Student: How does a nanobody grip a site that combines greasy helix side chains, a charged rim and a strand offering backbone hydrogen bonds? The target is tellurite methyltransferase from Planctomycetia, possibly one domain of it.

Target sequence: MSDVLGRETFESIYAGTPAWDIGRPQRALVEVADRVTGTVLDAGCGTGENALFFAGRGHPVLGIDFLEGPIMESRRKAEERGLDAEFARMDALTLLGLDRHFDTVIDSGLFHVFSDEDRARYVAGLAHVTSPGGRLFLL

Starting nanobody: EVQLVESGGGLVQTGGSLRLSCTASGSILSLFFSGWYRQVPGTQYELVAGIIGDGTIIYEDSVKGRFTISRDNAKNTLYLQMNSLKPEDTGMYYCAGIDIEEAILSWGQGTQVTVSS

This is the structural model for those sequences.
């Protein structure tokens, strides 16, 4: 029912509202940065800015995104900036099958995209790839 | 960090039932994710069932219809009712949870489930 307008239509309705205040790190990102430790997974990394921010702070980072274009751009940026960050095209709903674990796992906006069972599967996947005692943040 | 303690594991024959319990040191409602994972030693952990904060439940396909995850808020306990058990359900069962406030993943120490033929 809420999707009668659809996500694209909803975003179009609000497209006229400037988002230029976001030209700096959001408070949630700044707060998370101080609590991030060890290896980092950035789920829904987009074109890589959050992942690269953590790589610049010295964290080993894997950024994942469903779309190939953003991943290619993320790799280009990492190379250009001399940052050691890994990027992979990956469906975040398959994290339950990933045999890697991270000290900090960050959701970069994917949680709200998923609905119902997909959302629960996604969170279970994030928990799966979080090392015991590690942290999981939903931005 | 939330402490999680599992109990209820044991030896049961094929077709039998067990109920696993996981008691949280704080309020179970403070977990925006809680669930059960299982492992045969030397293999990957496998999700069995999970609940997220809005109450949405996920089950691994092989346990759907046989296992039921639930919470008892008054007892701060997460349950896994396991019916129609099969030998392939044998493994170490772990309770896991992520606290809303601390955002820390906690695991219990595990409880062994062994299903004999």
């Amino acid at each position: 029912m809420s999707d009668v307008l659809g996500r694209e239509t909803f975003e179009s309705i609000y497209a006229g509202t400037p988002a230029w205040d976001i030209g700096r790190p959001q408070r949630a990102l700044v707060e998370v940065a101080d609590r991030v430790t060890g290896t980092v997974l950035d789920a829904g990394c987009g074109t890589g800015e959050n992942a690269l921010f953590f790589a610049g702070r010295g964290h080993p980072v894997l950024g994942i995104d469903f779309l190939e274009g953003p991943i290619m751009e993320s790799r280009r940026k990492a190379e250009e900036r001399g940052l050691d960050a890994e990027f992979a095209r990956m469906d975040a709903l398959t994290l339950l099958g990933l045999d890697r674990h991270f000290d900090t796992v960050i959701d970069s906006g994917l949680f709200h995209v998923f609905s119902d069972e997909d959302r629960a599967r996604y969170v279970a996947g994030l928990a799966h790839v979080t090392s015991p005692g590690g942290r999981l943040f939903l931005l | 960090e939330v402490q999680l303690v599992e109990s209820g594991g044991g030896l049961v024959q094929t077709g039998g039932s067990l109920r696993l319990s996981c008691t949280a040191s704080g309020s179970i409602l403070s977990l925006f994710f809680s669930g059960w994972y299982r492992q045969v030693p030397g293999t990957q952990y496998e999700l069995v069932a999970g609940i997220i904060g809005d109450g949405t439940i996920i089950y691994e396909d092989s346990v759907k219809g046989r296992f039921t995850i639930s919470r008892d808020n008054a007892k701060n306990t997460l349950y896994l009712q396991m019916n129609s058990l099969k030998p392939e359900d044998t493994g170490m069962y772990y309770c896991a949870g992520i606290d809303i406030e601390e955002a820390i993943l906690s695991w219990g120490q595990g409880t062994q489930v062994t299903v004999s033929s």

Tutor: It has to match both nonpolar shapes and polar groups. Initially, CDR1, CDR2 and some framework residues cover the target helix from D116 to H128, while CDR3 runs along the target strand from G133 to L138. Numbering is sequential along each chain, not an antibody scheme. All structures here are predicted, and the binding outcomes are computed from them rather than measured.

Student: The starting design is our baseline. What do A103P and L105V do in CDR3?

Tutor: Together they are expected to enhance affinity, and both enter the baseline. P103 keeps the backbone hydrogen bond to target L136 and the contact with F137, and now also rests against L136. V105, like the leucine, touches target A127 and T130 and bonds to the G133 and G134 backbone. Proline may stiffen the loop and valine suits extended strands, but their contributions can't be separated.

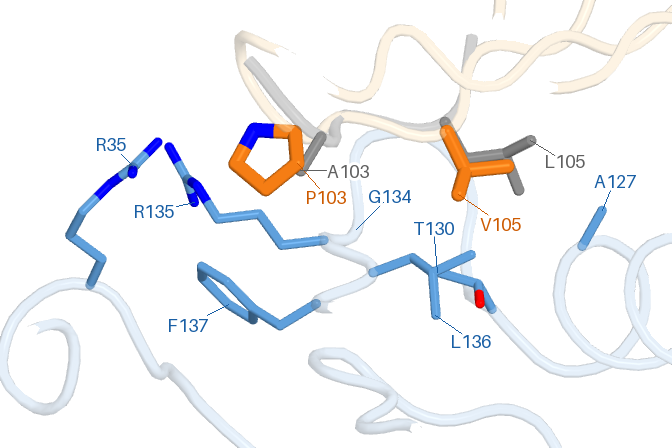
A103P and L105V near target A127, T130, L136 and F137, with old side chains gray, new ones orange and target residues blue. The close-ups each come from a single predicted structure, whose polar contacts are dashed; the text follows the consensus of the predictions, so the two can differ.

Student: What about F33L in CDR1 with I100T in CDR3?

Tutor: This pair is predicted to be strongly deleterious. F33 covers target V123, A124 and A127, and I100 meets target L138. The variant has no reliable placement, so lost hydrophobic coverage is only an inference.

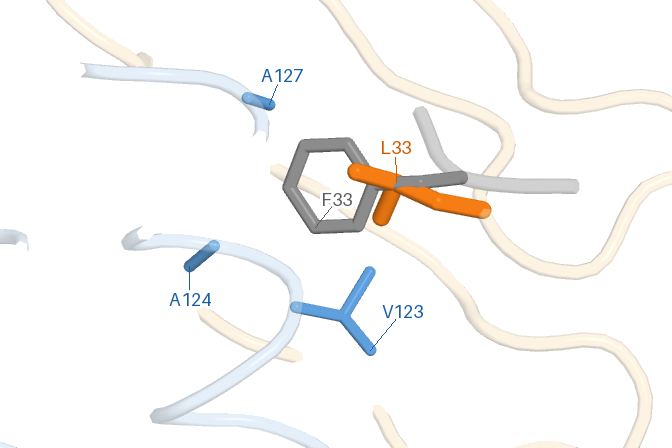
F33L beside target V123, A124 and A127.

Student: And F33L with I52T in CDR2?

Tutor: That is a much poorer predicted binder. L33 no longer reaches target A127, while T52 loses target V123 and only grazes A120. The salt bridge from binder D54 to target R119 also goes. Both smaller side chains probably leave the helix less well covered.

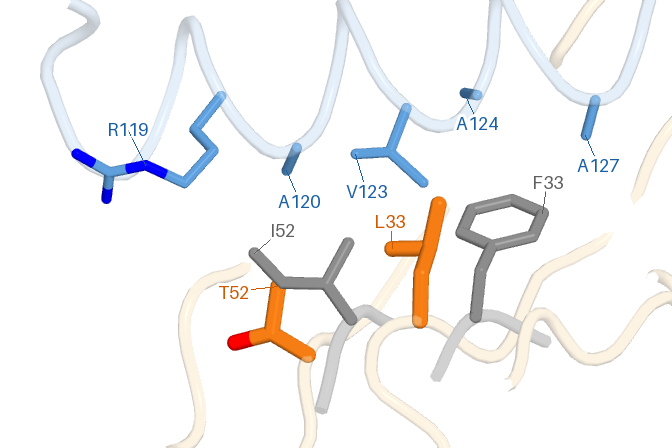
F33L and I52T against target A120, V123, A124 and A127.

Student: What happens with I58R in CDR2 and P103R?

Tutor: They are predicted to destabilize the complex severely. In the baseline, I58 lies against target A120 and R121, and P103 against target L136 and F137. No trustworthy arrangement emerges for the variant, though the new positive charges might be repelled by target R121 and R135.

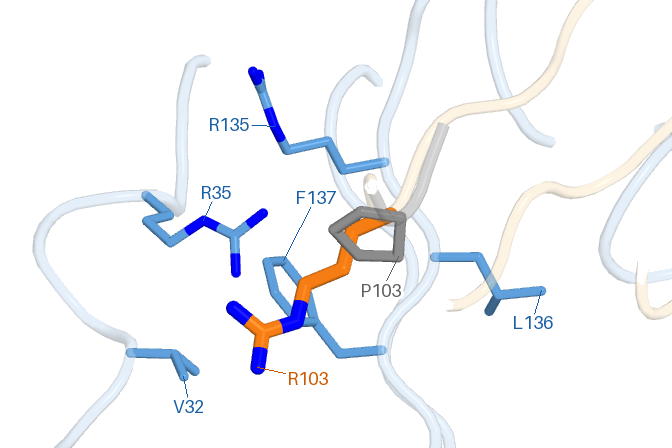
P103R, overlaid on the baseline pose, near target R35, R135, L136 and F137.

Student: How does I98G in CDR3 fare alone?

Tutor: It is expected to reduce affinity sharply. I98 spans target A127 and L136, linking helix and strand. The variant's position is uncertain, but glycine would plausibly leave a cavity and loosen the loop.

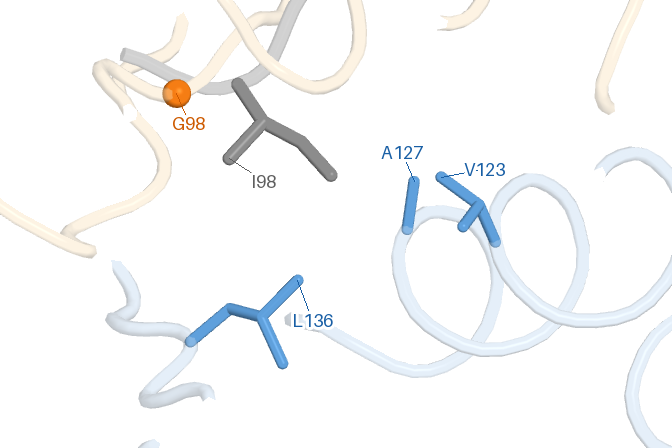
I98G near target V123, A127 and L136.

Student: And I98H with P103L?

Tutor: The pair is predicted to be harmful. H98 gains a hydrogen bond to the target L136 backbone and touches L138, but gives up A127. L103 retains its backbone bond and target F137, without proline's packing against L136. The added bond may not repay burying a polar ring, although either swap could be responsible.

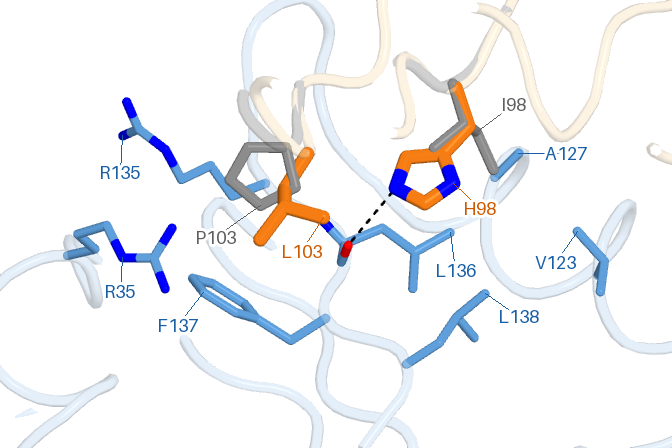
I98H and P103L among target A127, L136, F137 and L138.

Student: What comes of D54E in CDR2 with I104G in CDR3?

Tutor: The result is a far poorer predicted binder. D54 pairs with target R119 while sitting near the like-charged D116, and I104 touches target G133. The new contacts can't be assigned confidently. Glutamate may misplace the charge, or glycine may make the pairing strand too flexible.

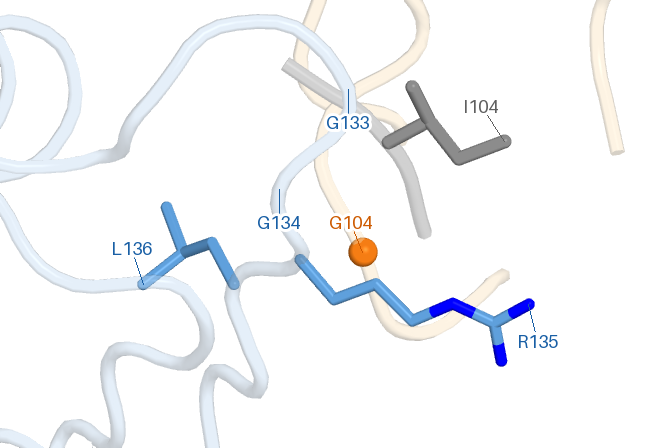
I104G alongside target G133, G134, R135 and L136.

Student: How about F32L in CDR1 and Y59Q in CDR2?

Tutor: These swaps are expected to reduce affinity. L32 keeps target F111 and V123 but falls short of L138, and Q59 loses tyrosine's faint contact with target R121. Binder I52 also slips off target V123. Which lost ring matters more is unresolved.

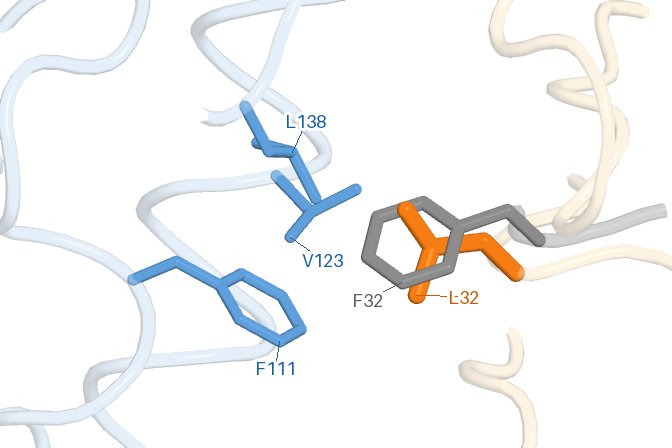
F32L near target F111, V123 and L138.

Student: What does P103S do?

Tutor: It is predicted to be beneficial, and joins the baseline. Serine keeps the backbone bond to target L136 and the F137 contact, though it sheds proline's packing against L136. Binder V105 now reaches that leucine, and the binder E102 backbone bonds to target R135. A small residue free of proline's ring may let the strands settle together.

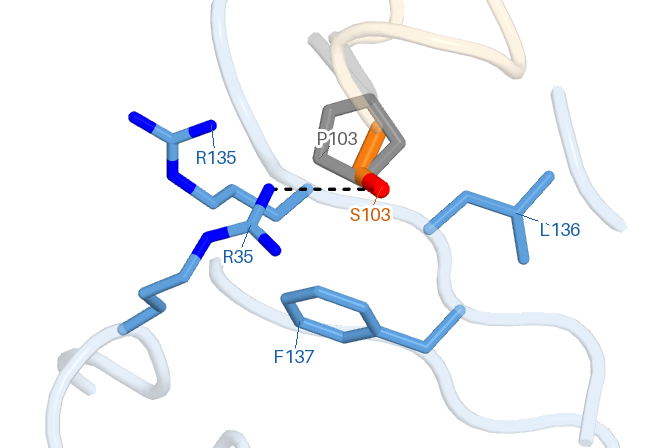
P103S beside target R35, R135, L136 and F137.

Student: And I58Y on this baseline?

Tutor: It is predicted to be very harmful. Isoleucine sits against target A120 and R121, whereas tyrosine leaves both for target L96. The larger ring seems to fit this part of the helix poorly.

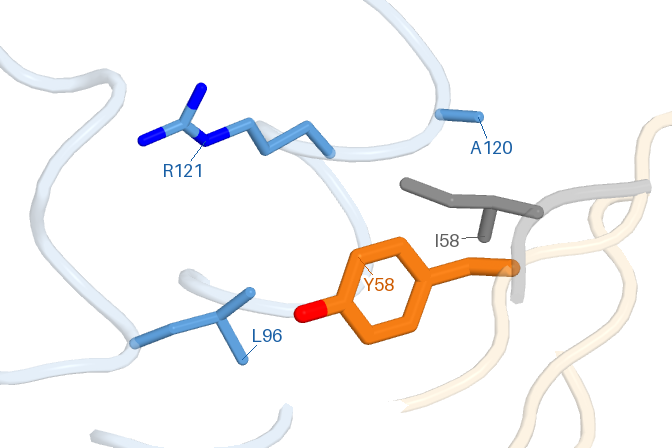
I58Y with target L96, A120 and R121.

Student: What about I52V with I104H?

Tutor: This trial is predicted to be neutral, so the baseline stands. V52 holds target A120 but loses V123, while H104 keeps the target G133 contact and adds a hydrogen bond to its backbone. Both swaps may be tolerated, or their effects may cancel.

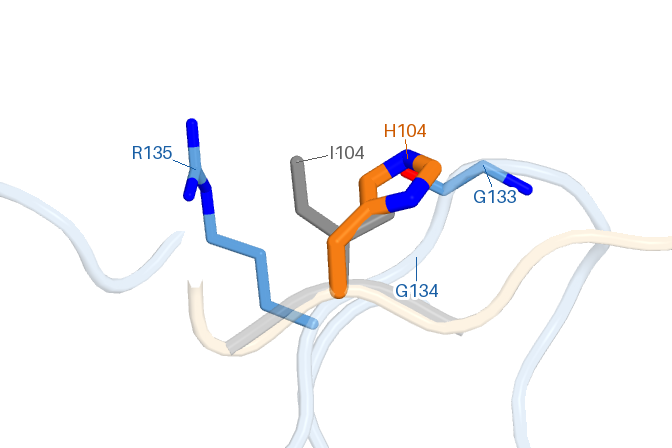
I104H next to target G133, G134 and R135.

Student: How do S103V and I104T fare?

Tutor: They are predicted to destabilize the complex greatly. V103 keeps serine's contacts and adds packing against target L136, T104 shifts from target G133 to R135, and binder I100 loses target L138. These modest changes don't readily explain so large an effect.

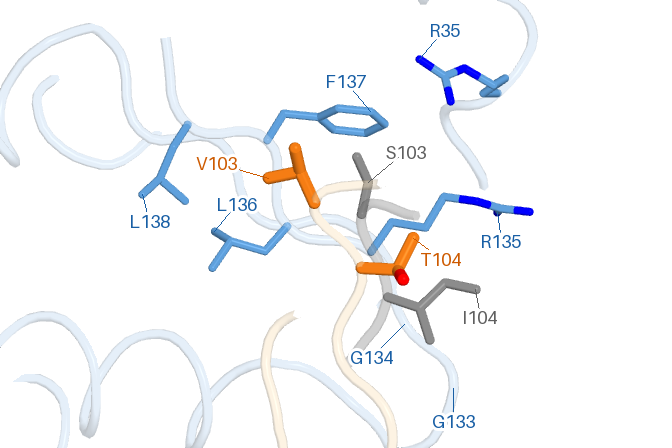
S103V and I104T along target G133, R135, L136, F137 and L138.

Student: What about I100D alone?

Tutor: That swap is predicted to be deleterious. Aspartate abandons isoleucine's contact with target L138 and finds no lasting partner, probably because a charge suits that greasy neighbor badly. Binder S103 gains a hydrogen bond to the target L136 backbone, but binder V105 loses touch with that residue.

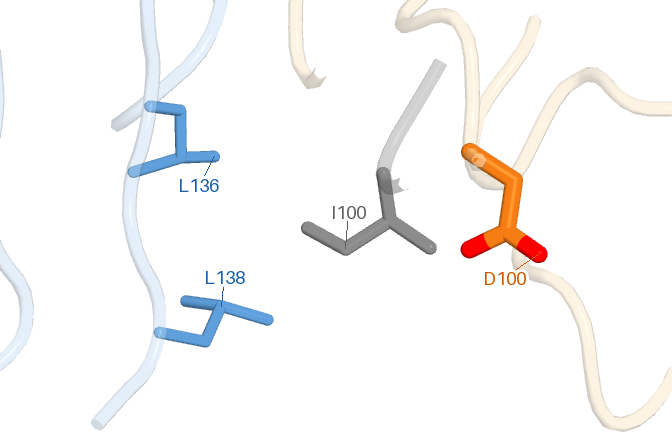
I100D near target L136 and L138.

Student: And T56A in CDR2 with V105P?

Tutor: They are expected to reduce affinity greatly. T56 only brushes target D116 and A120, whereas V105 contacts target A127, T130 and L136 and bonds to G133 and G134. Proline lacks the amide hydrogen used in strand pairing, making it the likelier cause, but there is no dependable model of this complex.

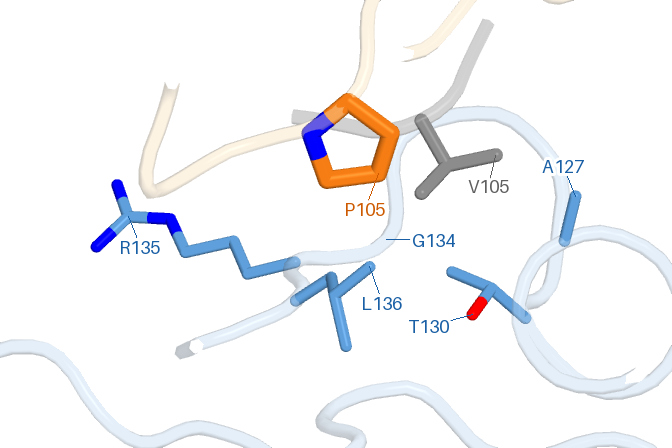
V105P among target A127, T130, G134 and L136.

Student: What if I52V and I58Y come together?

Tutor: The combination is a poorer predicted binder. V52 again loses target V123. This time Y58 touches and hydrogen-bonds to target R121, yet still lacks isoleucine's contact with A120. That loss, common to both tyrosine variants, may be what matters.

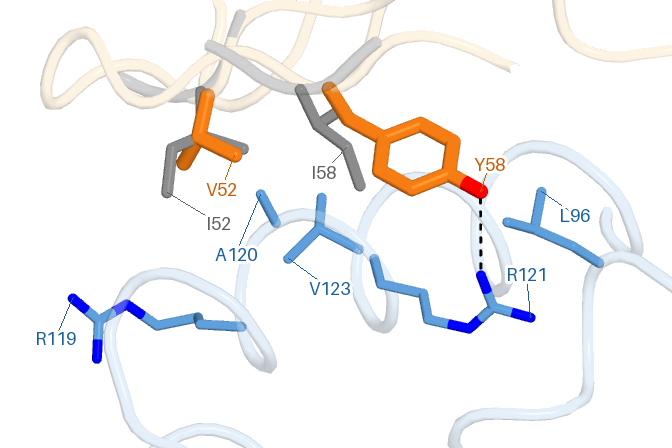
I52V and I58Y near target L96, A120, R121 and V123.

Student: What does V105A do?

Tutor: It is predicted to be highly deleterious. Alanine preserves the backbone bonds to target G133 and G134 and the T130 contact, but loses A127 and L136. Strand pairing apparently needs support from a side chain that fills the space between helix and strand.

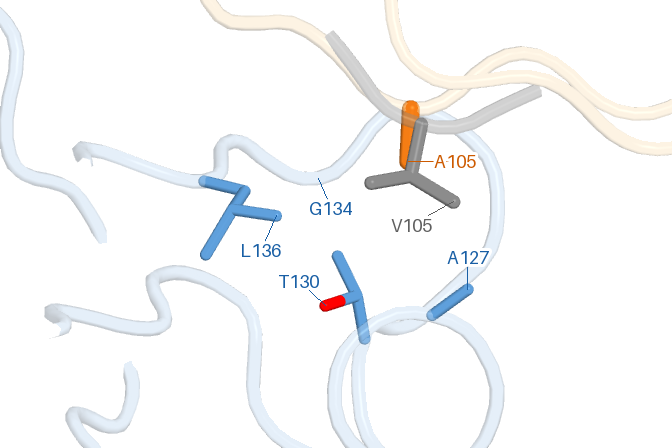
V105A with target A127, T130, G134 and L136.

Student: And I98V with V105F?

Tutor: This pair is predicted to destabilize the complex markedly. Both baseline residues meet target A127 and L136, and the variant can't be placed with confidence. Valine may underfill one side of that shared patch, or phenylalanine may crowd the other.

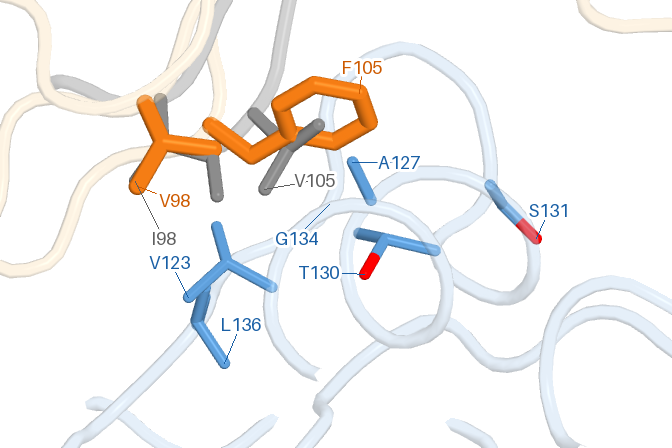
I98V and V105F around target V123, A127, T130 and L136.

Student: What about F32L with F33Y?

Tutor: Together they are predicted to be helpful, and both are carried forward. L32 keeps target F111 but loses V123 and L138, while Y33 covers target V123, A124 and A127 just as phenylalanine does. The contacts don't explain the gain. Since F32L also appears in a poorer variant, tyrosine is a tempting explanation, but no trial isolates it.

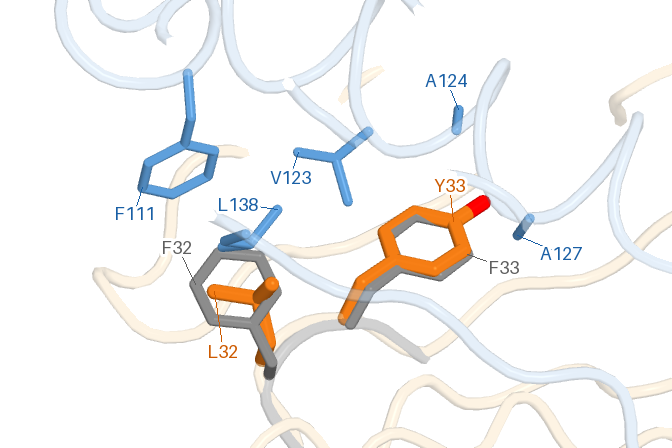
F32L and F33Y against target F111, V123, A124, A127 and L138.

Student: Which design is best overall?

Tutor: The one carrying F32L, F33Y, A103S and L105V. It is a far better predicted binder than the start, with a confidently modelled interface.

Final sequence: EVQLVESGGGLVQTGGSLRLSCTASGSILSLLYSGWYRQVPGTQYELVAGIIGDGTIIYEDSVKGRFTISRDNAKNTLYLQMNSLKPEDTGMYYCAGIDIEESIVSWGQGTQVTVSS

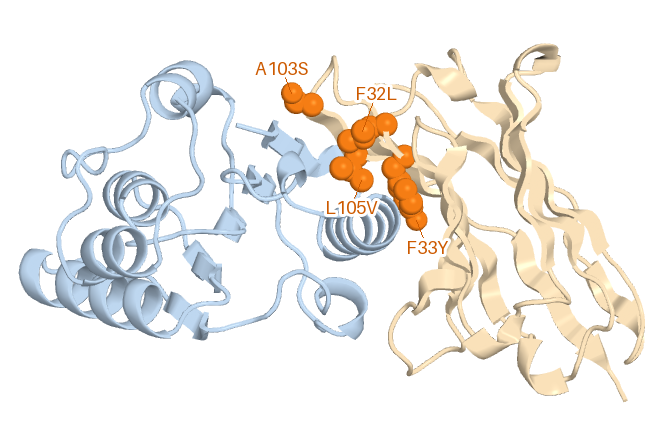
The whole final complex, with the target pale blue, the binder pale orange and the side chains from F32L, F33Y, A103S and L105V as orange spheres.

Student: So what does this target want from a binder?

Tutor: The predictions favor a CDR3 that pairs its backbone with the target strand through binder positions 103 and 105, with a small serine at 103. Around those bonds they favor branched hydrophobic side chains: I98 and V105 against target A127 and L136, and I100 against target L138. On the helix, they prefer binder I58 over target A120 and R121 and, judging from paired swaps, an aromatic ring at 33 over target V123, A124 and A127.

They disfavor stripping 98 or 105 down to glycine or alanine, respectively, and placing aspartate at 100 or tyrosine at 58. Paired swaps also caution against proline or phenylalanine at 105 and larger residues at 103. An extra hydrogen bond is no assurance of better predicted affinity when nonpolar contact is lost along with it.